Exploring antibody mutations against a phage head-tail adaptor

The target is a phage head-tail adaptor from a marine sediment metagenome: MGISTRFLNRDVEVKRLTYSGTPKKGVFGVVATFKGYLRPLTEVQASANGFQFGQGFSLLADESADIKESDEITIEGKKYKVQGVANHDRGGLQHKRAILSLPEKQ

The starting antibody Fv, with its heavy chain (HC) and light chain (LC) each numbered sequentially: VH: EVQLVESGGGLVQPGGSLRLSCAASGFTISDYSIHWVRQAPGKGLEWVAEFDPDDDDTYYADSVKGRFTISADTSKNTAYLQMNSLRAEDTAVYYCARDVYRILPSGIVRALQYWGQGTLVTVSS VL: DIQMTQSPSSLSASVGDRVTITCRASQSIYLALAWYQQKPGKAPKLLIYSASTLQSGVPSRFSGSRSGTDFTLTISSLQPEDFATYYCQQTVSDSWTFGQGTKVEIK

In silico complex, binder last:
Amino acid sequence: MGISTRFLNRDVEVKRLTYSGTPKKGVFGVVATFKGYLRPLTEVQASANGFQFGQGFSLLADESADIKESDEITIEGKKYKVQGVANHDRGGLQHKRAILSLPEKQ
Amino acid sequence: EVQLVESGGGLVQPGGSLRLSCAASGFTISDYSIHWVRQAPGKGLEWVAEFDPDDDDTYYADSVKGRFTISADTSKNTAYLQMNSLRAEDTAVYYCARDVYRILPSGIVRALQYWGQGTLVTVSS
Amino acid sequence: DIQMTQSPSSLSASVGDRVTITCRASQSIYLALAWYQQKPGKAPKLLIYSASTLQSGVPSRFSGSRSGTDFTLTISSLQPEDFATYYCQQTVSDSWTFGQGTKVEIK
Repeated sequence: MGISTRFLNRDVEVKRLTYSGTPKKGVFGVVATFKGYLRPLTEVQASANGFQFGQGFSLLADESADIKESDEITIEGKKYKVQGVANHDRGGLQHKRAILSLPEKQ
Repeated sequence: EVQLVESGGGLVQPGGSLRLSCAASGFTISDYSIHWVRQAPGKGLEWVAEFDPDDDDTYYADSVKGRFTISADTSKNTAYLQMNSLRAEDTAVYYCARDVYRILPSGIVRALQYWGQGTLVTVSS
Repeated sequence: DIQMTQSPSSLSASVGDRVTITCRASQSIYLALAWYQQKPGKAPKLLIYSASTLQSGVPSRFSGSRSGTDFTLTISSLQPEDFATYYCQQTVSDSWTFGQGTKVEIK
């Protein structure tokens, strides 16, 4: 058993569908990497976001992190879906807080 | 000047309740994580709880989960620790502390940067 | 839980000595380690965070380092005011844990 799902300073890899070329074609690939702090949502927070217990997480990152709703992210080989991203303020410094879910197991 | 002042400690019987206060000055309490750390007489430090202002998240040590509740009142710039169902092993000096908690491009830094003077809680018949 | 094993539990040294205190984490915590100093009857004081970054106002004789899961606090030239108990702390998990402390006594 792992000792905690709260992981400080983890490498985050972001994949996104992008369009380029002539004619425009969609490419799903890596668009960013950055350091992030992954935390499980509490039972109350998970319920408030419509997740089953253990299925929801938050990710904290610097305001410059390139992460958007619907992105797929990978942290230590596990995949997550970005459900939303908000700006937060802590001690006068802006940061991003993303709400993540685990993909459907089926 | 950053200051944290604990109050509300005292003598209480087992099974009783007590509410500790952590009055902050020199900063806005809703901008920082606030922690409670306790130290039993002659013993080491034990982390108790965190109030994280990012969506008011709370975290607790297993030894106090379900019995203690951390909260904050921004209008009074004060954090609280409500302690219920107290046991003899809860006897300790209780400190509140402010987390450095900086989110940087290079990663996230956490440590208990500022501490109050502590307030003694004694749980005894 | 990440266990933090601190050694020695106590030591005696003379003013001017180089003092080394170690702390071992039961699993990788990368750089998420802080060192605190506590004098009798006083609250702990942050010395070092992120394993090696010196907190503002802390004398430069204090330093920290990491080798894998082993962390070291060094006092390069012990001063009379360094008589205290020192604690390490991991900050990576949901349940933060401290080492058991190292009491430094001045001979």

All structures and binding outcomes here are computational predictions, and none comes from an assay.

Mutant 1. The starting design receives three HC mutations: D to W at position 54, G to N at position 107 and R to F at position 110. Predicted affinity decreases sharply. Originally, HC D54 forms a salt bridge with target R90 and a hydrogen bond with H95, HC G107 grazes target N9 and K35, and HC R110 hydrogen-bonds to target Y37. The mutant cannot be placed reliably on the target, so its contacts are unknown. Losing polar bonds while adding bulk may be costly, but no single mutation can be blamed.

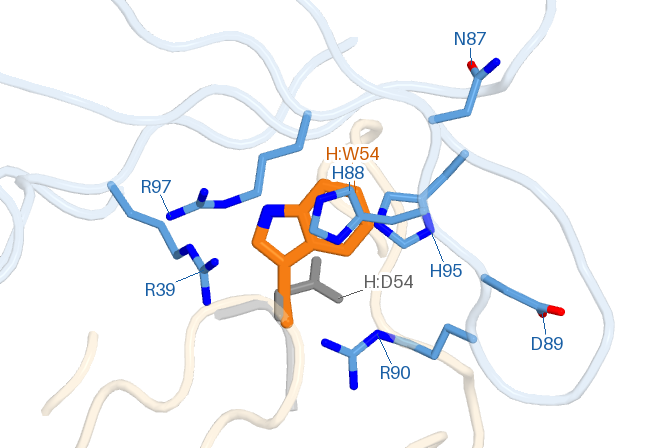
HC D to W at position 54, overlaid on the earlier pose near target R90, H95 and R97, with the old side chain gray, the new one orange and target residues blue. Throughout, dashed lines are the polar contacts of just the one model drawn; only those that persist from model to model count as bonds in the text.

Mutant 2. Changing HC Y to L at position 101, in CDR-H3, is expected to hurt. The tyrosine lies against target Y37, L60 and R90 and hydrogen-bonds to R39. Leucine is hydrophobic but has neither a flat ring nor a hydroxyl, so it probably fits this partly polar surface less well. Its own placement is uncertain.

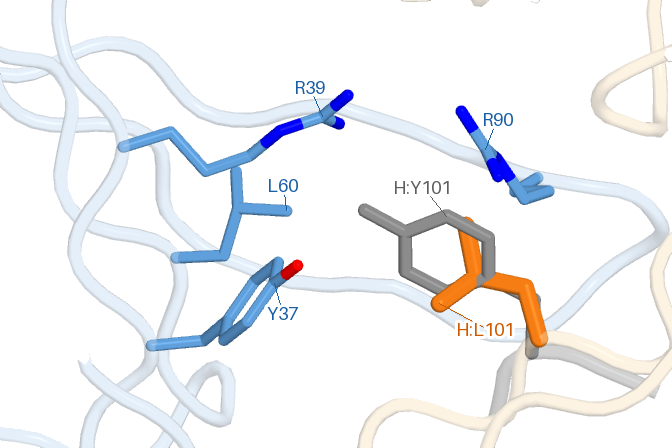
HC Y to L at position 101, with target Y37, R39, L60 and R90.

Mutant 3. With HC Y to I at position 32, in CDR-H1, the antibody is predicted to bind more weakly. The tyrosine rests on target G91. Glycine leaves its backbone exposed, and a ring may cover that surface better than a short, branched side chain, although the mutant yields no dependable structure to confirm this.

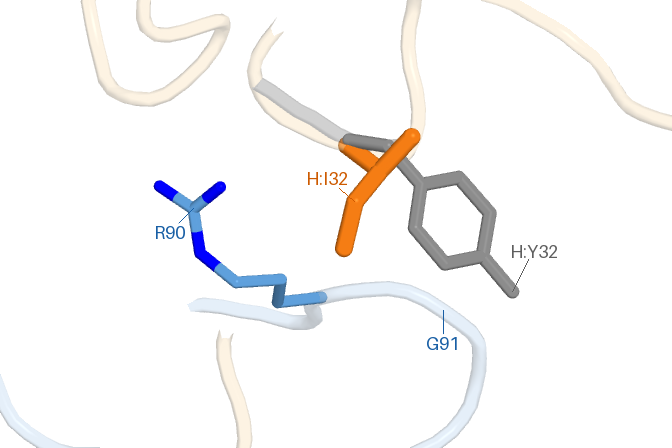
HC Y to I at position 32, beside target R90 and G91.

Mutant 4. Three HC mutations are combined: D to M at position 54, D to K at position 55 and G to H at position 107. They are expected to hurt greatly. The two CDR-H2 aspartates form salt bridges with target R90 and R97, respectively. Removing both and adding lysine plausibly turns attraction into repulsion. However, the binding geometry is unresolved, and the histidine near target N9 and K35 could also contribute.

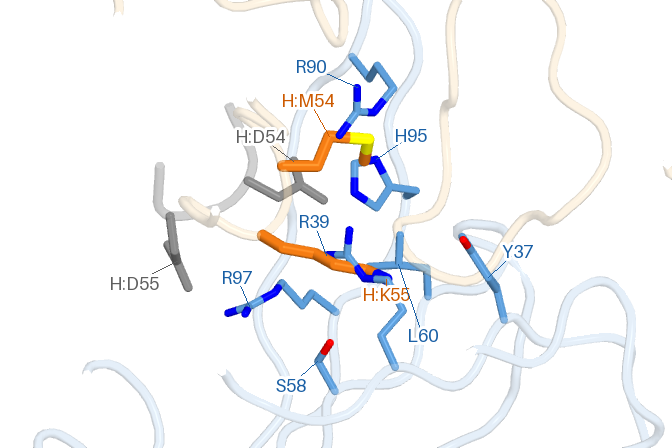
HC D to M at position 54 and D to K at position 55, overlaid on the earlier pose near target R39, R90, H95 and R97.

Mutant 5. Predicted affinity decreases with HC I to L at position 108. This CDR-H3 isoleucine touches target L8, Y37 and L60, while its backbone hydrogen-bonds to N9. Leucine is the same size but branches farther from the backbone, which may disturb the local fit. No trustworthy pose is available to check.

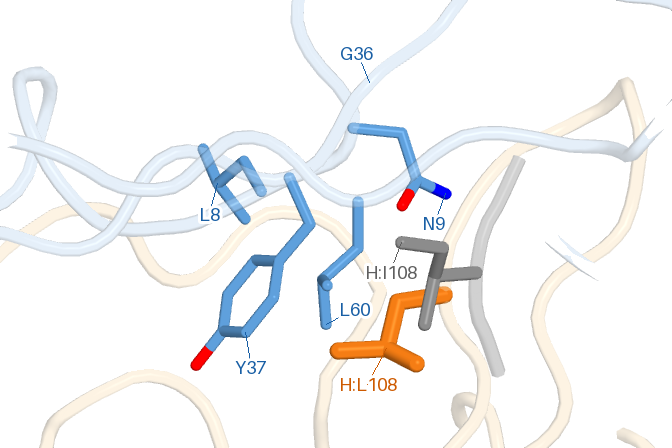
HC I to L at position 108, among target L8, N9, Y37 and L60.

Mutant 6. Predicted affinity increases with HC I to V at position 108. Valine keeps the contacts with target L8 and Y37 and the backbone bond to N9, but no longer reaches L60. Elsewhere, HC E50 gains a salt bridge with target R39 and HC Y59 meets target T42, while HC R110 comes near the like-charged target R39 and HC D55 packs less against target R97. Valine and isoleucine both branch at the beta carbon and favor an extended backbone, suggesting that this shape matters more than size. This mutant becomes the running best.

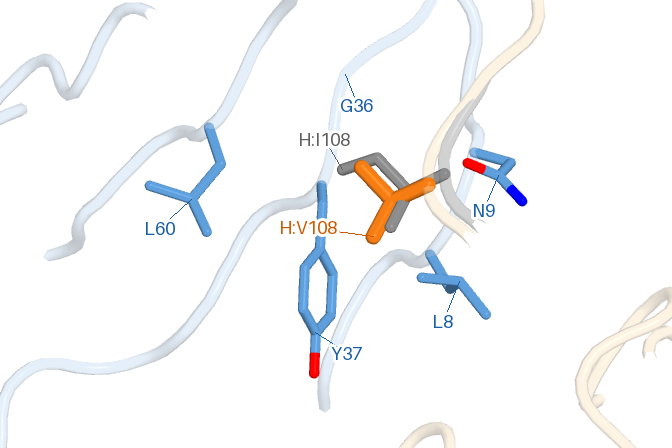
HC I to V at position 108, among target L8, N9, Y37 and L60.

Mutant 7. The next mutations are HC D to E at position 57, HC V to W at position 108 and LC W to R at position 96. The mutant is predicted to bind much more weakly. In the running best, HC D57 bonds with target Q45 and R97, HC V108 sits against target L8 and Y37, and LC W96 brushes target R6. The new complex is too uncertain to read. Tryptophan may crowd the valine's site and arginine may repel target R6, but these effects cannot be separated.

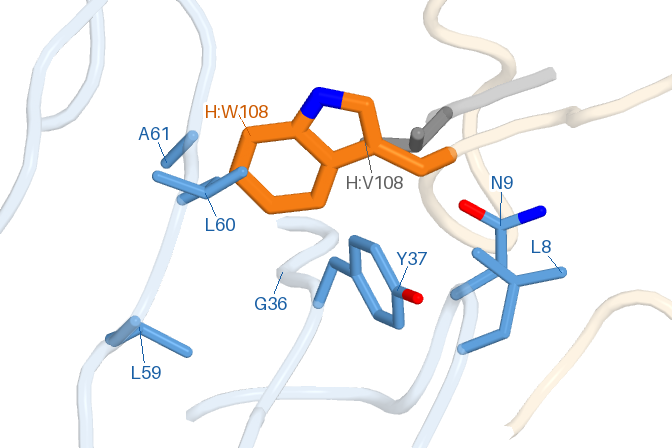
HC V to W at position 108, overlaid on the earlier pose near target L8, N9, Y37 and L60.

Mutant 8. Pairing HC R to Q at position 110 with LC Y to E at position 30 causes a large decrease in predicted affinity. HC R110 lies near target R6 and R39, so removing its charge might look attractive. Yet it also touches and hydrogen-bonds to target Y37, while LC Y30 leans on target R10. Losing either contact could outweigh any electrostatic benefit, though no reliable pose emerges.

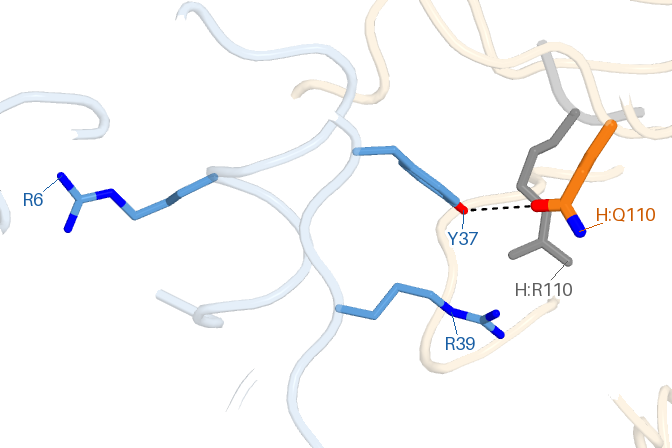
HC R to Q at position 110, with target R6, Y37 and R39.

Mutant 9. A single CDR-L3 mutation, LC W to I at position 96, is expected to hurt. Tryptophan only skims target R6, and isoleucine makes no consistent target contact. HC D54 even gains a hydrogen bond to target H88, and HC R102 reaches target L93. The contacts do not explain the result; perhaps the large ring supports the neighboring loops.

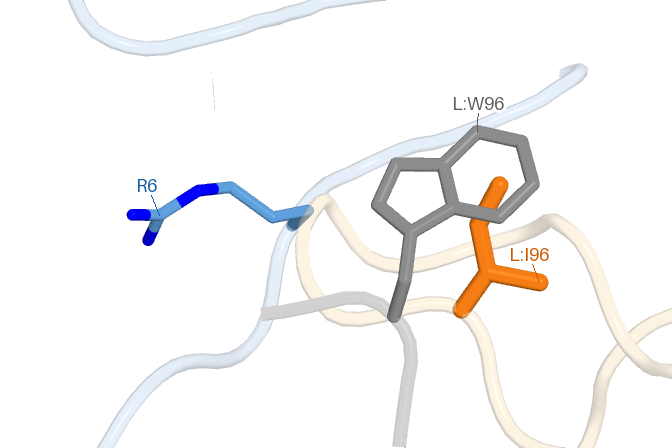
LC W to I at position 96, near target R6.

Mutant 10. Two CDR-H2 mutations, HC D to P at position 54 and HC D to E at position 57, are together expected to help. Proline gives up the aspartate's bonds to target R90 and H95 and simply rests against R90. Glutamate exchanges the bonds to target Q45 and R97 for a salt bridge with R39. Around them, HC D55 gains a salt bridge with target R39 and a backbone bond to Q45, and HC E50 switches from target R39 to R6. HC S33 loses its bond to target R90, and HC D52 its bridge to target R39. Proline may stiffen the loop in a shape that suits the remaining acids, though neither mutation is isolated. The pair joins HC V108 in the running best.

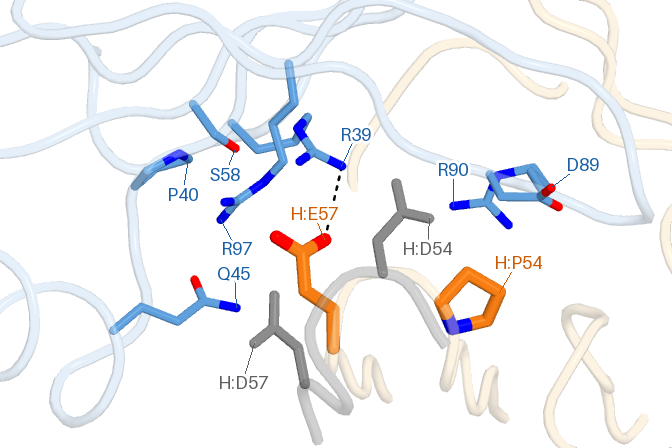
HC D to P at position 54 and D to E at position 57, with target R39, Q45, R90 and R97.

Mutant 11. When HC P to D at position 54 accompanies LC Y to F at position 30, predicted affinity decreases steeply. The restored aspartate forms a salt bridge with target R90 and a hydrogen bond with H88, but HC D55 loses its bridge to target R90 and HC E57 its bridge to target R39. LC Y30 touches target K35 in the running best, whereas phenylalanine finds no lasting contact. Either mutation may be responsible, and regaining a salt bridge evidently does not ensure a better prediction.

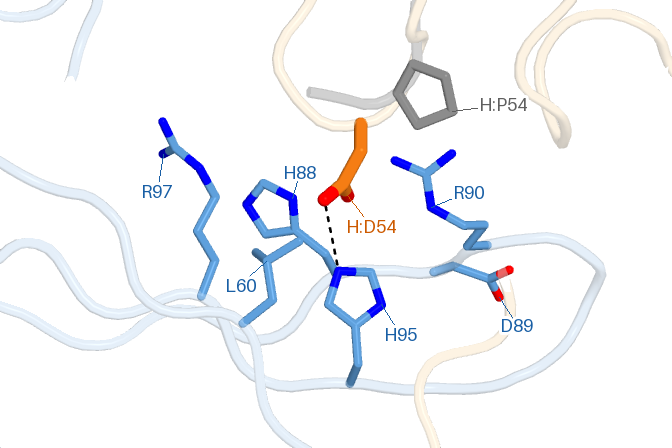
HC P to D at position 54, with target H88, R90, H95 and R97.

Mutant 12. With HC Y to W at position 101, the antibody is predicted to bind far more weakly. Tryptophan touches target Y37, L60 and R90 just as tyrosine does, and HC D55 loses its salt bridge with target R97. These contacts hardly account for so large an effect. Since leucine also fares worse, the site seems to favor tyrosine's particular shape and polarity.

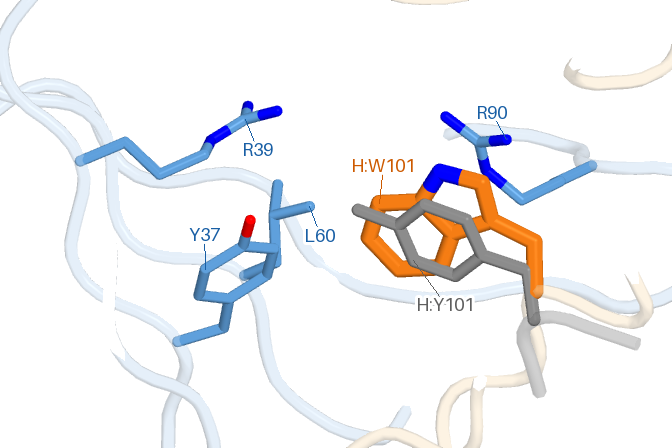
HC Y to W at position 101, with target Y37, R39, L60 and R90.

Mutant 13. CDR-H3 receives three HC mutations: Y to E at position 101, P to N at position 105 and G to D at position 107. They are expected to hurt severely. The ring against target Y37, L60 and R90 disappears, as does the proline touching target D62 and the flexible glycine near target N9 and K35. The resulting pose is indeterminate, but added negative charge apparently cannot make up for lost packing or altered loop shape.

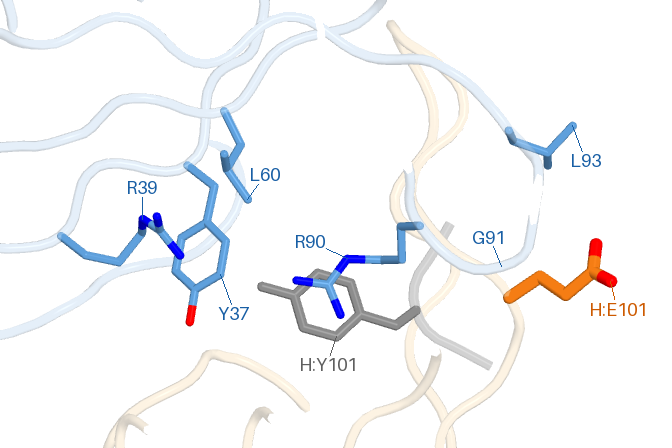
HC Y to E at position 101, overlaid on the earlier pose near target Y37, R39, L60 and R90.

Mutant 14. Predicted affinity decreases greatly with HC E to T at position 50 and HC D to R at position 56. In the running best, HC E50 forms a salt bridge with target R6, and the backbone of HC D56 hydrogen-bonds to target Q45. Both mutations make CDR-H2 less negative opposite an arginine-rich surface. That is a plausible cause, although the new contacts cannot be established.

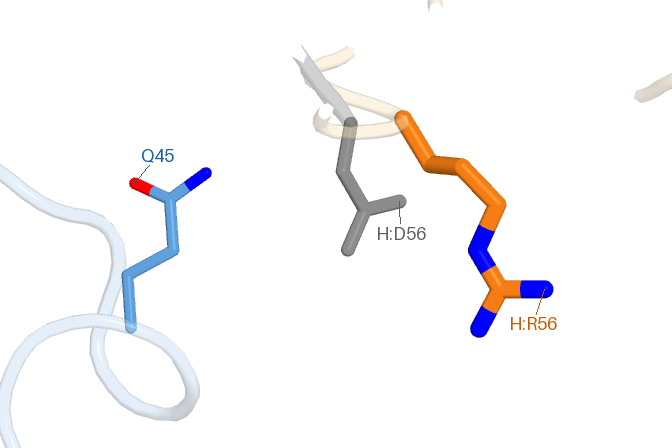
HC D to R at position 56, overlaid on the earlier pose near target Q45.

Mutant 15. A mutant with HC Y to N at both position 59 and position 101 is predicted to bind much more weakly. HC Y59 lies against target R6, and HC Y101 covers target Y37, L60 and R90. Asparagine can form hydrogen bonds but probably cannot replace either ring's broad surface. The modelling settles on no clear arrangement, and the individual costs are unknown.

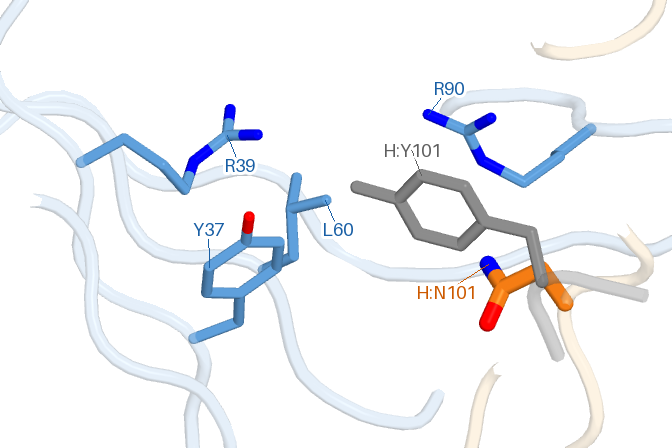
HC Y to N at position 101, overlaid on the earlier pose near target Y37, R39, L60 and R90.

Mutant 16. Combining HC E to R at position 57, LC V to D at position 92 and LC D to P at position 94 is expected to help. HC R57 gives up the salt bridge with target R39, yet lies along R39 and T42 despite the like charge and hydrogen-bonds to Q45 and the P40 backbone. LC D92 trades contacts with target F7 and L8 for salt bridges with R6 and R10. LC P94 leaves target T5 and R6 to rest on F7. Target R6 moves from HC E50 and Y59 to the LC, where Q27 also engages it, and HC Y59 turns to target F7. HC D55 loses its bridge to target R90. The gain may come from pairing the target's R6 and R10 with an acid while covering its F7, but credit belongs to the set, which is carried forward.

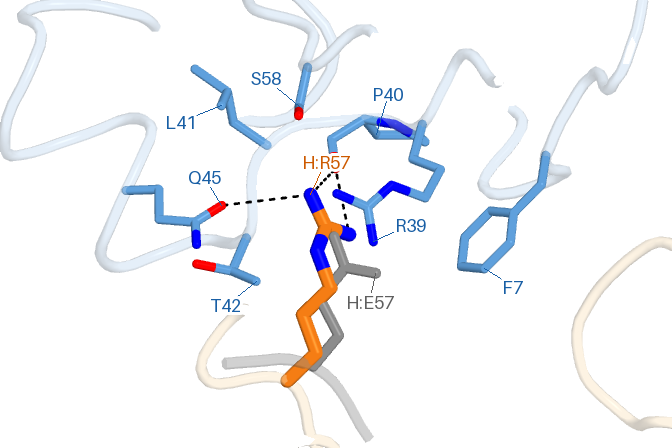
HC E to R at position 57, with target R39, P40, T42 and Q45.

Mutant 16 is the overall best, carrying HC P54, R57 and V108 and LC D92 and P94. Its interface is modelled with confidence, and it is predicted to bind far more tightly than the starting design.

The final sequence: VH: EVQLVESGGGLVQPGGSLRLSCAASGFTISDYSIHWVRQAPGKGLEWVAEFDPPDDRTYYADSVKGRFTISADTSKNTAYLQMNSLRAEDTAVYYCARDVYRILPSGVVRALQYWGQGTLVTVSS VL: DIQMTQSPSSLSASVGDRVTITCRASQSIYLALAWYQQKPGKAPKLLIYSASTLQSGVPSRFSGSRSGTDFTLTISSLQPEDFATYYCQQTDSPSWTFGQGTKVEIK

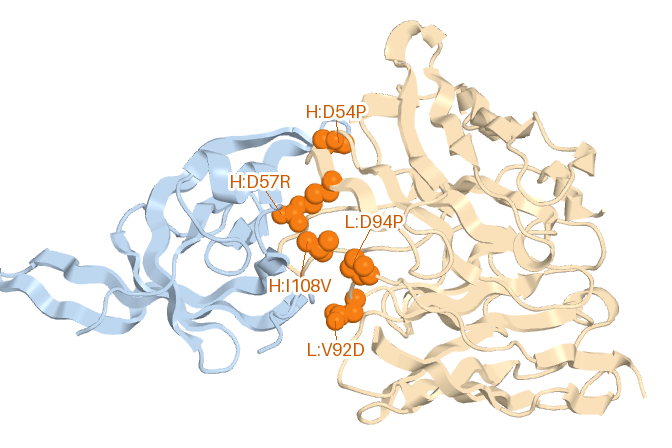
The final complex, with the target pale blue, the antibody pale orange and side chains that differ from the start shown as orange spheres.

Against this target, the predictions favor well-placed acids around a closely fitted hydrophobic center. At that center, HC Y101 covers target Y37, L60 and R90, HC I103 meets target L60, A61 and H95, and a small beta-branched residue at HC 108 touches target Y37 while its backbone bonds to N9. The target's arginines take acidic partners: HC D52 for R90, HC D55 for R39 and R97, and LC D92 for R6 and R10. Target F7 is covered by HC Y59 and LC P94 and W96, and target G91 by HC Y32.

Charge alone is an incomplete guide. The best design has proline at HC 54 and arginines at HC 57 and 110, where they hydrogen-bond to the target. The predictions argue against replacing the tyrosines at HC 32 and 101 or the tryptophan at LC 96, and against leucine at HC 108. More tentatively, because the evidence comes from combined mutations, they discourage bulk at HC 108, any side chain at HC G107 and removing several CDR-H2 acids at once.